Our target is a GAF domain-containing protein from Bacillales, possibly just one domain of it. The site is a mostly helical surface, where a hydrophobic strip runs between charged side chains.

Here is the target: MAIGDAKMLIELELLRSLTSSDFIALAPLQDHSGRVSWKYVLGNSNNRYQQMVIKIGVGLAGSALRLGRWVKLDDTHPKFSQERLQSPLMLAEQLQTAAVFPLMSNSSSQITGLLFIGKREQTRFEHYELLAVHDKIDTFASYLEENKGETAK

And here is the starting design, a 71-residue helical minibinder: SEERREFNEYMAERAREYFRMLARRARRSDASSEEARRSIREIAAKLYRVFRKHGFGPQFLRLYREYLRRQ

Structure prediction before any mutation:
Amino acid sequence: MAIGDAKMLIELELLRSLTSSDFIALAPLQDHSGRVSWKYVLGNSNNRYQQMVIKIGVGLAGSALRLGRWVKLDDTHPKFSQERLQSPLMLAEQLQTAAVFPLMSNSSSQITGLLFIGKREQTRFEHYELLAVHDKIDTFASYLEENKGETAK
Amino acid sequence: SEERREFNEYMAERAREYFRMLARRARRSDASSEEARRSIREIAAKLYRVFRKHGFGPQFLRLYREYLRRQ
């Protein structure tokens, strides 16, 4: 495992604890050429995430990518059951709530990754938990930029 | 080893960053309240569990005590 991958997984572990998330995943996005998939995953109950490809507008993750901003799904949403059925990770991991956050490049203002958090038993994230993600967005974006440079050679 | 030394330095820097974050939150809230202090202790406990898992428990607690002294 590369040193950058280890740092990424530790930061994800810290955020998972701070948000009381059962499940956390991060997908690096590659410009036009790569399959977008969940590369860093903690708290998974199975390996179904390995078969998933993120597509714009499809599911909760695809909605975040299309809108260019974070989204959540919890039991306060009018179409909760319908939208949950369209989110492969929520189904595969039996999540009752989830939130997805785009990671932004500082230099290009382009989305360079997606961060996904979810809970199995609780039906909502608390405000302070969502703020913890906000405080860490730039850290994850920076690690994605560093990992891209390190894997180049 | 150099890898272990680099990792320990990384963990120390992460802990300091989290305590800087807690200090910023304390300044921006009505931090004199017992609720604010309890919230900070709960966050620190969650962080401690992860740092301890990676062999950084005593060092984390030392840095946390330093943070508390500055409050």

Every structure and binding effect described here is computed, and none is measured.

At the start, the binder's first two helices cover the target's Ile10, Leu14 and Leu18, with salt bridges to its Glu11, Glu13 and Asp135. Replacements are always in the binder, and each candidate is made from the best design so far.

We begin with R28L, in helix 1, where the arginine has no lasting contact with the target. Predicted affinity rises sharply, and we keep the replacement. Leu28 rests against the target's Tyr128, probably a better partner for a compact hydrophobic side chain. The interface also shifts: binder Met21 reaches target Ala132 and Lys136, and binder Arg24 pairs with Asp135, while helix 2 gives up some contacts.

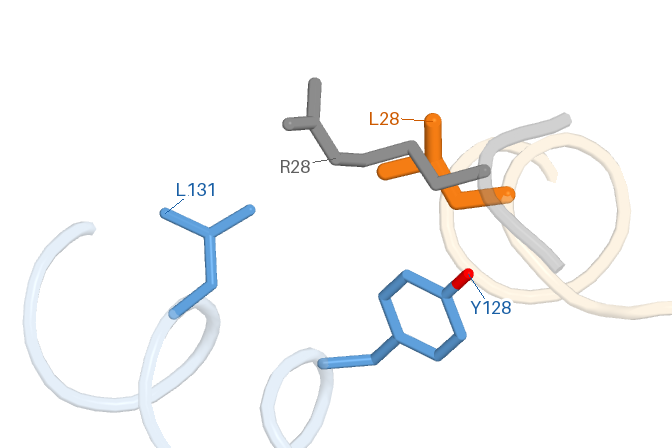
R28L near target Tyr128 and Leu131, with the old binder laid onto the new pose, the old side chain gray, the new one orange and target residues blue. Only one of the repeated predictions is pictured each time, with dashes for its possible hydrogen bonds; a bond that most other predictions lack is treated as absent in the text.

Next come R14Y, L22V, R24E and L47F together. The arginines form salt bridges with target Glu11 and Asp135, Leu22 grazes Leu18, and Leu47 lies against Leu14 and Ser17. This candidate is far inferior by the score, with no reliable bound arrangement. Removing both positive partners of those acids is a plausible cause.

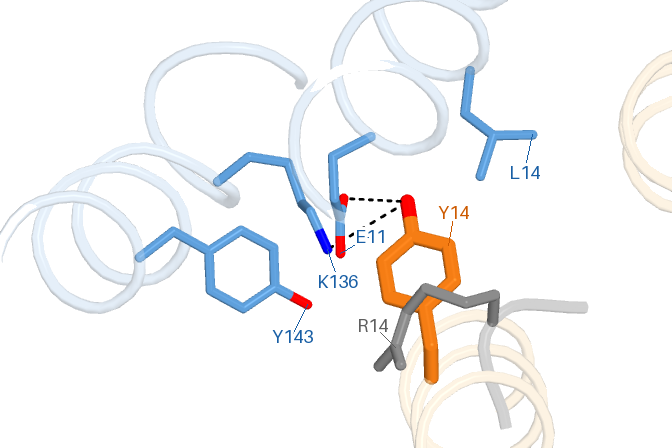
R14Y beside target Glu11, Leu14, Lys136 and Tyr143.

Now take Y10L. The tyrosine leans on the target's Lys7 and hydrogen-bonds to its Tyr143. Predicted affinity falls. Leucine still meets Lys7, but the ring and the hydrogen bond are both gone, and either loss could matter.

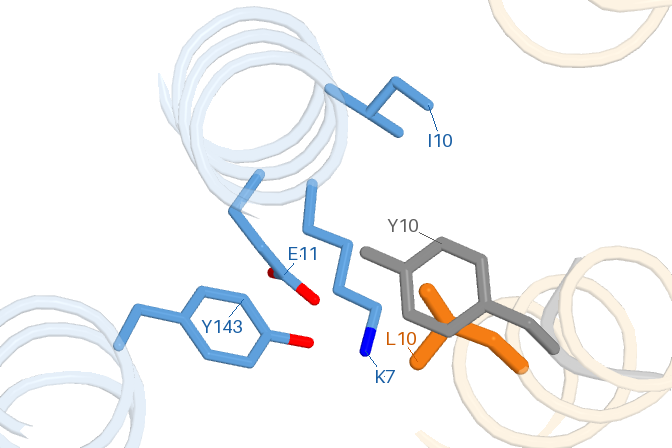
Y10L among target Lys7, Ile10, Glu11 and Tyr143.

In helix 2, H54Y replaces a histidine that touches target Ile10 and hydrogen-bonds to Glu13. Predicted affinity is about level, so histidine stays. Tyrosine keeps the Ile10 contact without the bond, its larger ring perhaps making up the difference.

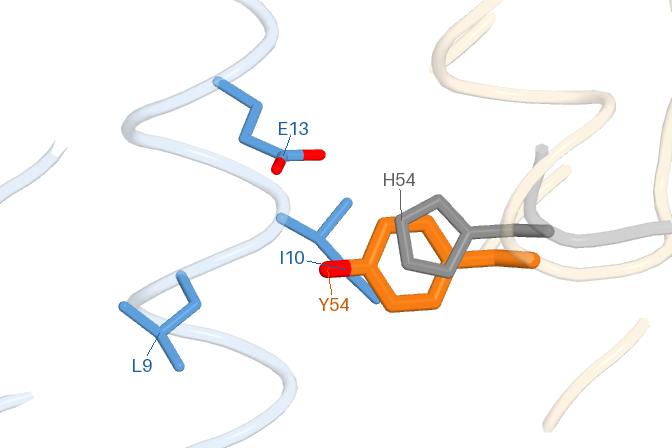
H54Y near target Leu9, Ile10 and Glu13.

Consider R14D, R25I, I43E and H54V. Arg14 and Arg25 pair with the target's Glu11 and Glu129, Ile43 covers its Leu18, and His54 meets its Ile10 and Glu13. Predicted affinity falls steeply, and the binder cannot be placed with confidence. An acid facing Glu11 and another against hydrophobic Leu18 are both likely liabilities.

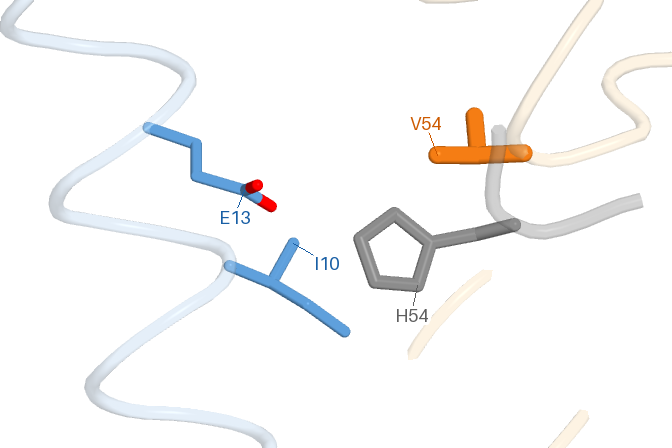
H54V near target Ile10 and Glu13, with the variant laid onto the earlier design's pose.

Another candidate combines F7S, M11A, E17S and K46Q. Phe7 and Met11 sit against target Ile10, Glu17 pairs with Lys136 while lying near Glu11, and Lys46 skims Ser17 and Ser20. By the score it is much inferior, and its position on the target is uncertain. The small side chains may leave Ile10 uncovered, and a salt bridge partner is removed too.

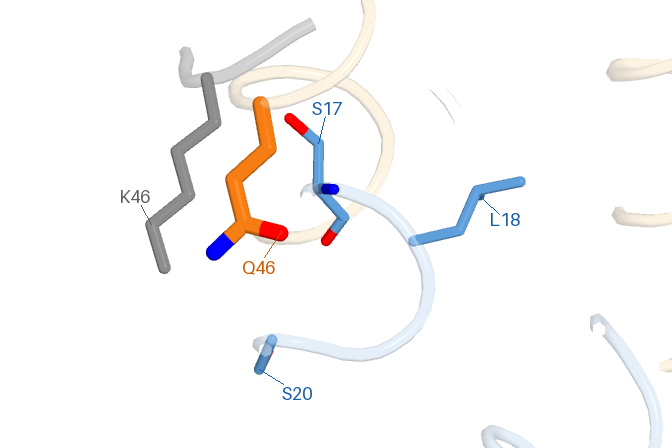
K46Q beside target Ser17, Leu18 and Ser20.

What about Y10D, M11D, R14E and L47S? On the target, the original residues meet Lys7 and Tyr143, Ile10, Glu11, and Leu14 and Ser17, respectively. There is a large fall in predicted affinity, and no convincing complex emerges. Presumably the new acids repel Glu11 while the hydrophobic strip loses its cover.

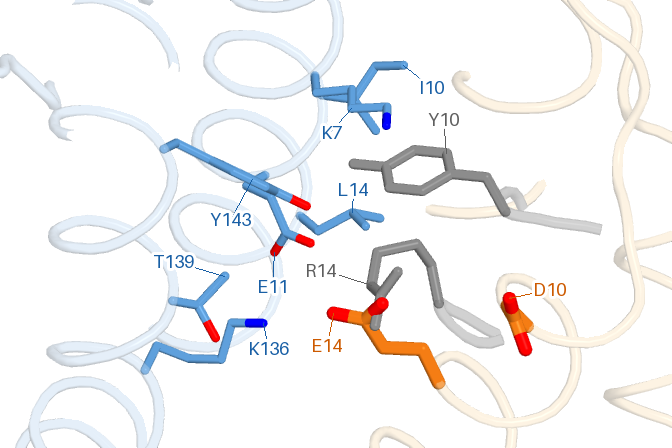
R14E and Y10D near target Lys7, Glu11, Lys136 and Tyr143, with the variant laid onto the earlier design's pose.

K53Q changes a helix 2 lysine that forms a salt bridge with target Glu13. The candidate is far inferior by the score. Glutamine hardly reaches that acid, and since this is the only replacement, the charge pair looks important.

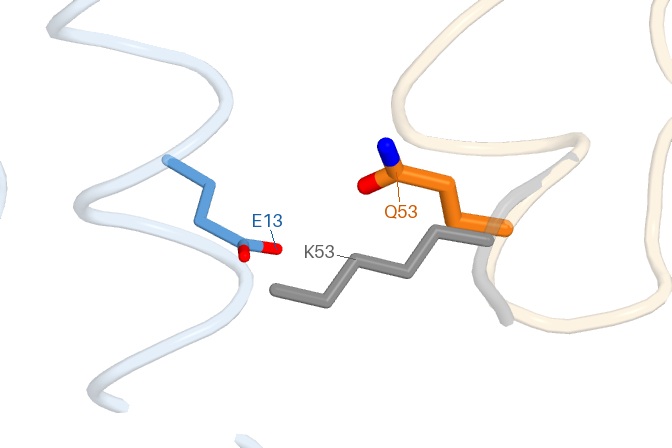
K53Q opposite target Glu13.

We turn to Y10F, R14K, H54Y and L61A. Tyr10 meets target Lys7 and Tyr143, Arg14 pairs with Glu11, His54 contacts Ile10 and Glu13, and Leu61, in helix 3, has no regular target partner. Predicted affinity rises, and all four join Leu28 in the best design so far.

Phe10 now lies against target Lys7 and Ile10. Lys14 keeps the salt bridge and adds packing against Glu11 and Leu14, while Tyr54 touches Ile10 and this time bonds to Glu13. Ala61 stays out of the interface. Fuller cover of the strip may explain the gain, though no single replacement can claim it. The bond to Tyr143 seems dispensable here, suggesting that Y10L suffered from losing the ring.

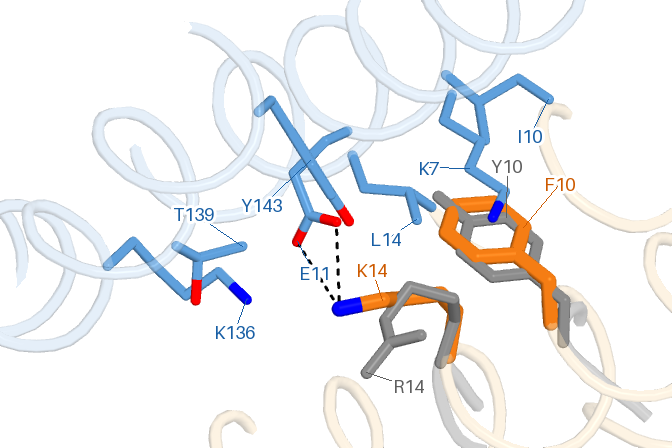
R14K and Y10F among target Lys7, Ile10, Glu11, Leu14 and Tyr143.

On that design we try F7W, Y18F, R25F and K46Q. Phe7 touches target Ile10, and Lys46 touches Ser17. Tyr18 lies over the target's Leu14 and Leu18 and hydrogen-bonds to Glu11, while Arg25 bonds to the Leu18 backbone and rests on Tyr128. Predicted affinity falls a long way. Trp7 shifts to target Ala6 and Lys7, and Gln46 scarcely meets Ser17. Both new phenylalanines pack against the target, but their side chains cannot hydrogen-bond, and binder Tyr54 loses its bond too. Packing apparently does not make up for these polar links.

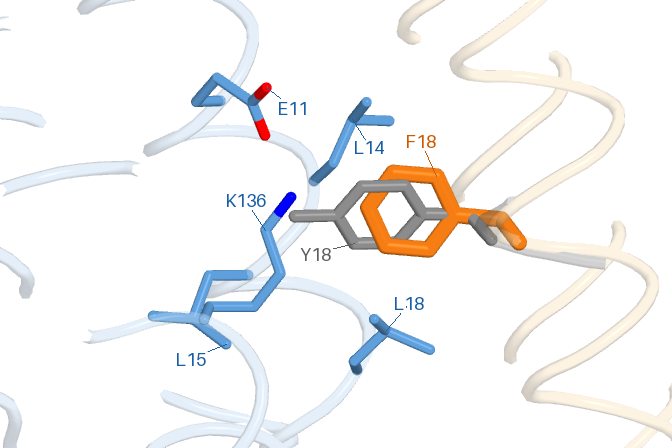
Y18F near target Glu11, Leu14, Leu15, Leu18 and Lys136.

The next set is F10Y, K14Y, L22V and K53G. Phe10 contacts target Lys7 and Ile10, Leu22 brushes Leu18, and the lysines pair with Glu11 and Glu13. The result is greatly inferior by the score, with no dependable binding geometry. Losing both salt bridges is the likely trouble, and glycine may also loosen helix 2.

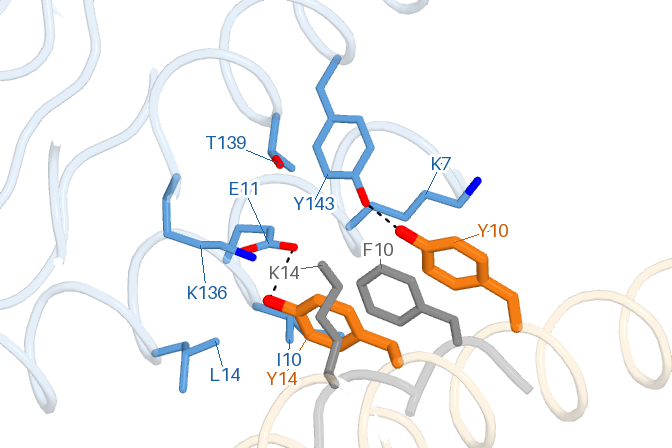
K14Y and F10Y beside target Lys7, Ile10, Glu11 and Leu14.

Now consider K14R, L28R, A44V and Y54H. Lys14 engages target Glu11 and Leu14, Leu28 by now only grazes Tyr128, Ala44 has no stable contact, and Tyr54 meets Ile10 and Glu13. Predicted affinity falls. Arg14 keeps the salt bridge without the packing, His54 matches the tyrosine's contacts, and Arg28 and Val44 hold none. Binder Met21 loses target Leu18 and Ala132 as helix 2 regains contacts, so the loss may partly reflect a reversal of the shift seen with R28L.

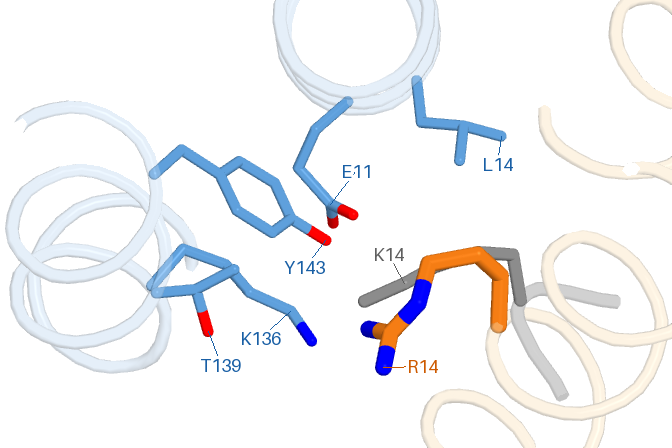
K14R near target Glu11, Leu14 and Lys136.

S39M alters a helix 2 serine that makes no persistent target contact. By the score, this candidate is far inferior. Methionine finds no partner either, yet binder Lys14 loses target Leu14, Tyr18 loses its bond to Glu11, and Met21 loses Ala132. The effect seems indirect, and the local contacts do not explain it.

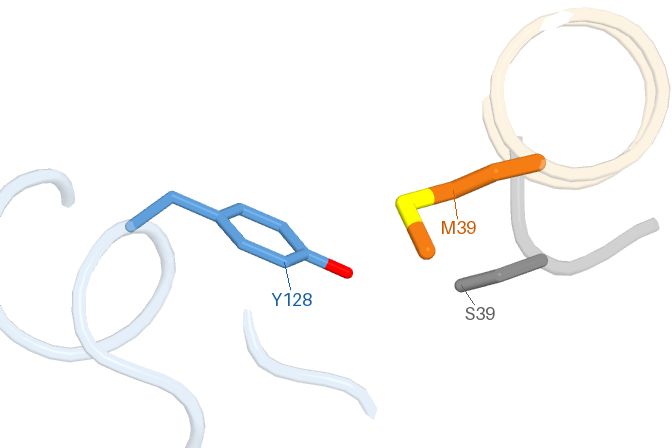
S39M with target Tyr128.

With L22A, we shorten a helix 1 side chain that just brushes target Leu18. Predicted affinity is essentially unchanged, and leucine stays. Alanine touches just as lightly, and gains elsewhere, including at target Tyr128 and Glu129, may offset lost packing at its Leu14.

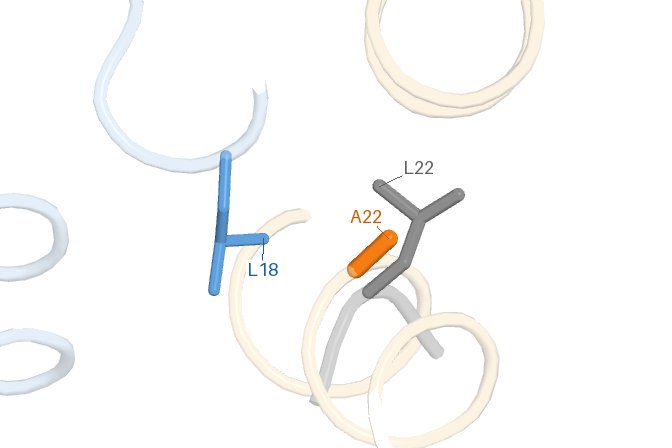
L22A beside target Leu18.

S33P changes a loop serine that does not engage the target. The candidate roughly ties by the score and is set aside. Proline makes no contact either, and the loop can probably accommodate its rigidity.

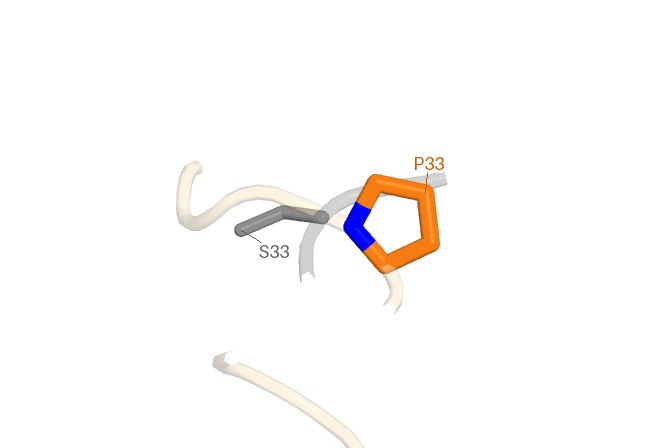
S33P, with no target residue close enough to draw.

E2R reverses a charge at the start of helix 1, outside the interface. Predicted affinity holds about steady, so glutamate remains. Arginine also lacks a target partner, presumably being too distant for its charge to count.

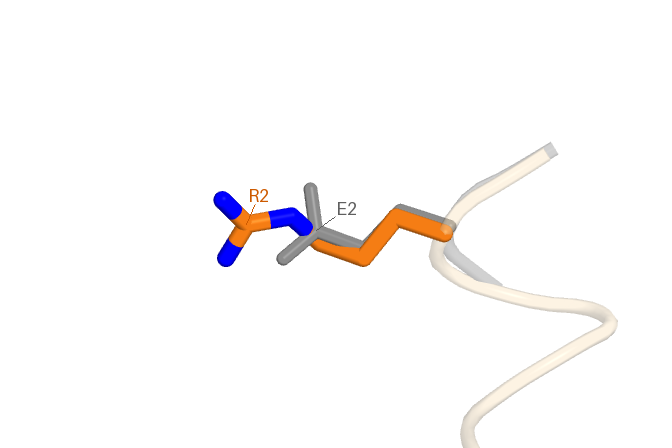
E2R, with no target residue within drawing distance.

Then we have F10L, K14R, A36V and A44P. Phe10 meets target Lys7 and Ile10, Lys14 meets Glu11 and Leu14, and neither alanine has a lasting contact. Predicted affinity falls heavily. Leu10 retains only Lys7, and Arg14 keeps its salt bridge but sheds the packing. Val36 and Pro44 gain no partners, while binder Met21 loses target Leu18 and Ala132. Thinner cover of the strip and a proline within helix 2 could both contribute.

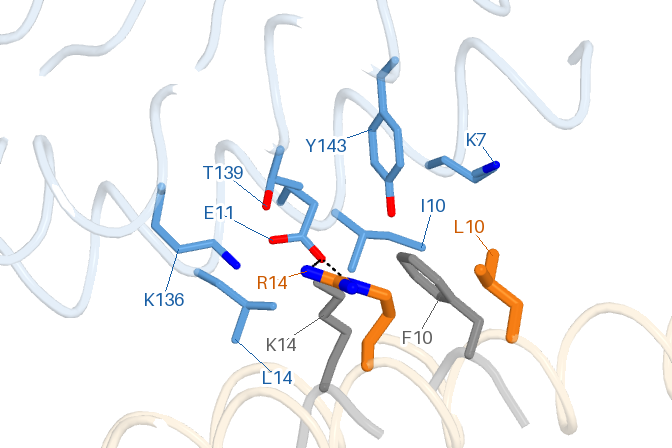
K14R and F10L among target Lys7, Ile10, Glu11 and Leu14.

The best design overall therefore carries R28L, Y10F, R14K, H54Y and L61A. It is far superior to the start by the score, and its interface is predicted with confidence.

Here is its sequence: SEERREFNEFMAEKAREYFRMLARRARLSDASSEEARRSIREIAAKLYRVFRKYGFGPQFARLYREYLRRQ

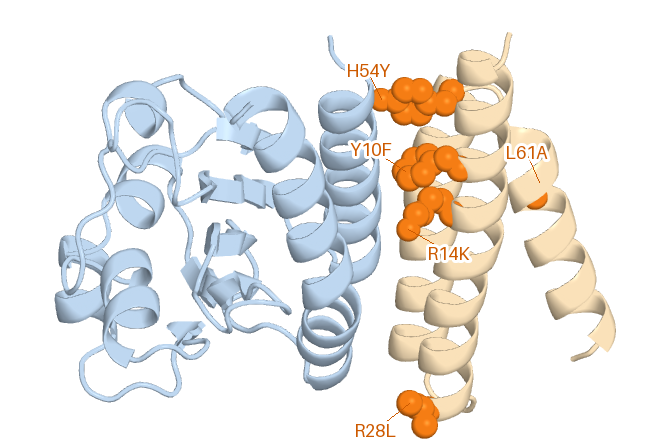
The whole final complex, with the target pale blue, the binder pale orange and side chains that differ from the start as orange spheres.

So what does this target want? The predictions favor hydrophobic cover along its strip: binder Phe7, Phe10, Met11 and Tyr54 around target Ile10; Leu47, Val50 and Phe51 over Leu14; and Met21 and Ile43 on Leu18. They prefer an aromatic ring to leucine at binder position 10, and leucine to arginine at position 28, near target Tyr128.

Around the strip, they favor positive side chains facing the target's acids, with Lys14 at Glu11, Arg24 at Asp135 and, most directly tested, Lys53 at Glu13. Hydrogen-bond donors at binder positions 18 and 25 also seem worth keeping, although that evidence comes from combined replacements.

They disfavor removing those charge pairs, putting acids or small polar residues over the strip, and probably placing proline or glycine within helix 2. Binder positions 2, 22 and 33 tolerate the single replacements tried, but methionine at 39 is predicted to weaken binding greatly, even with no steady target contact of its own.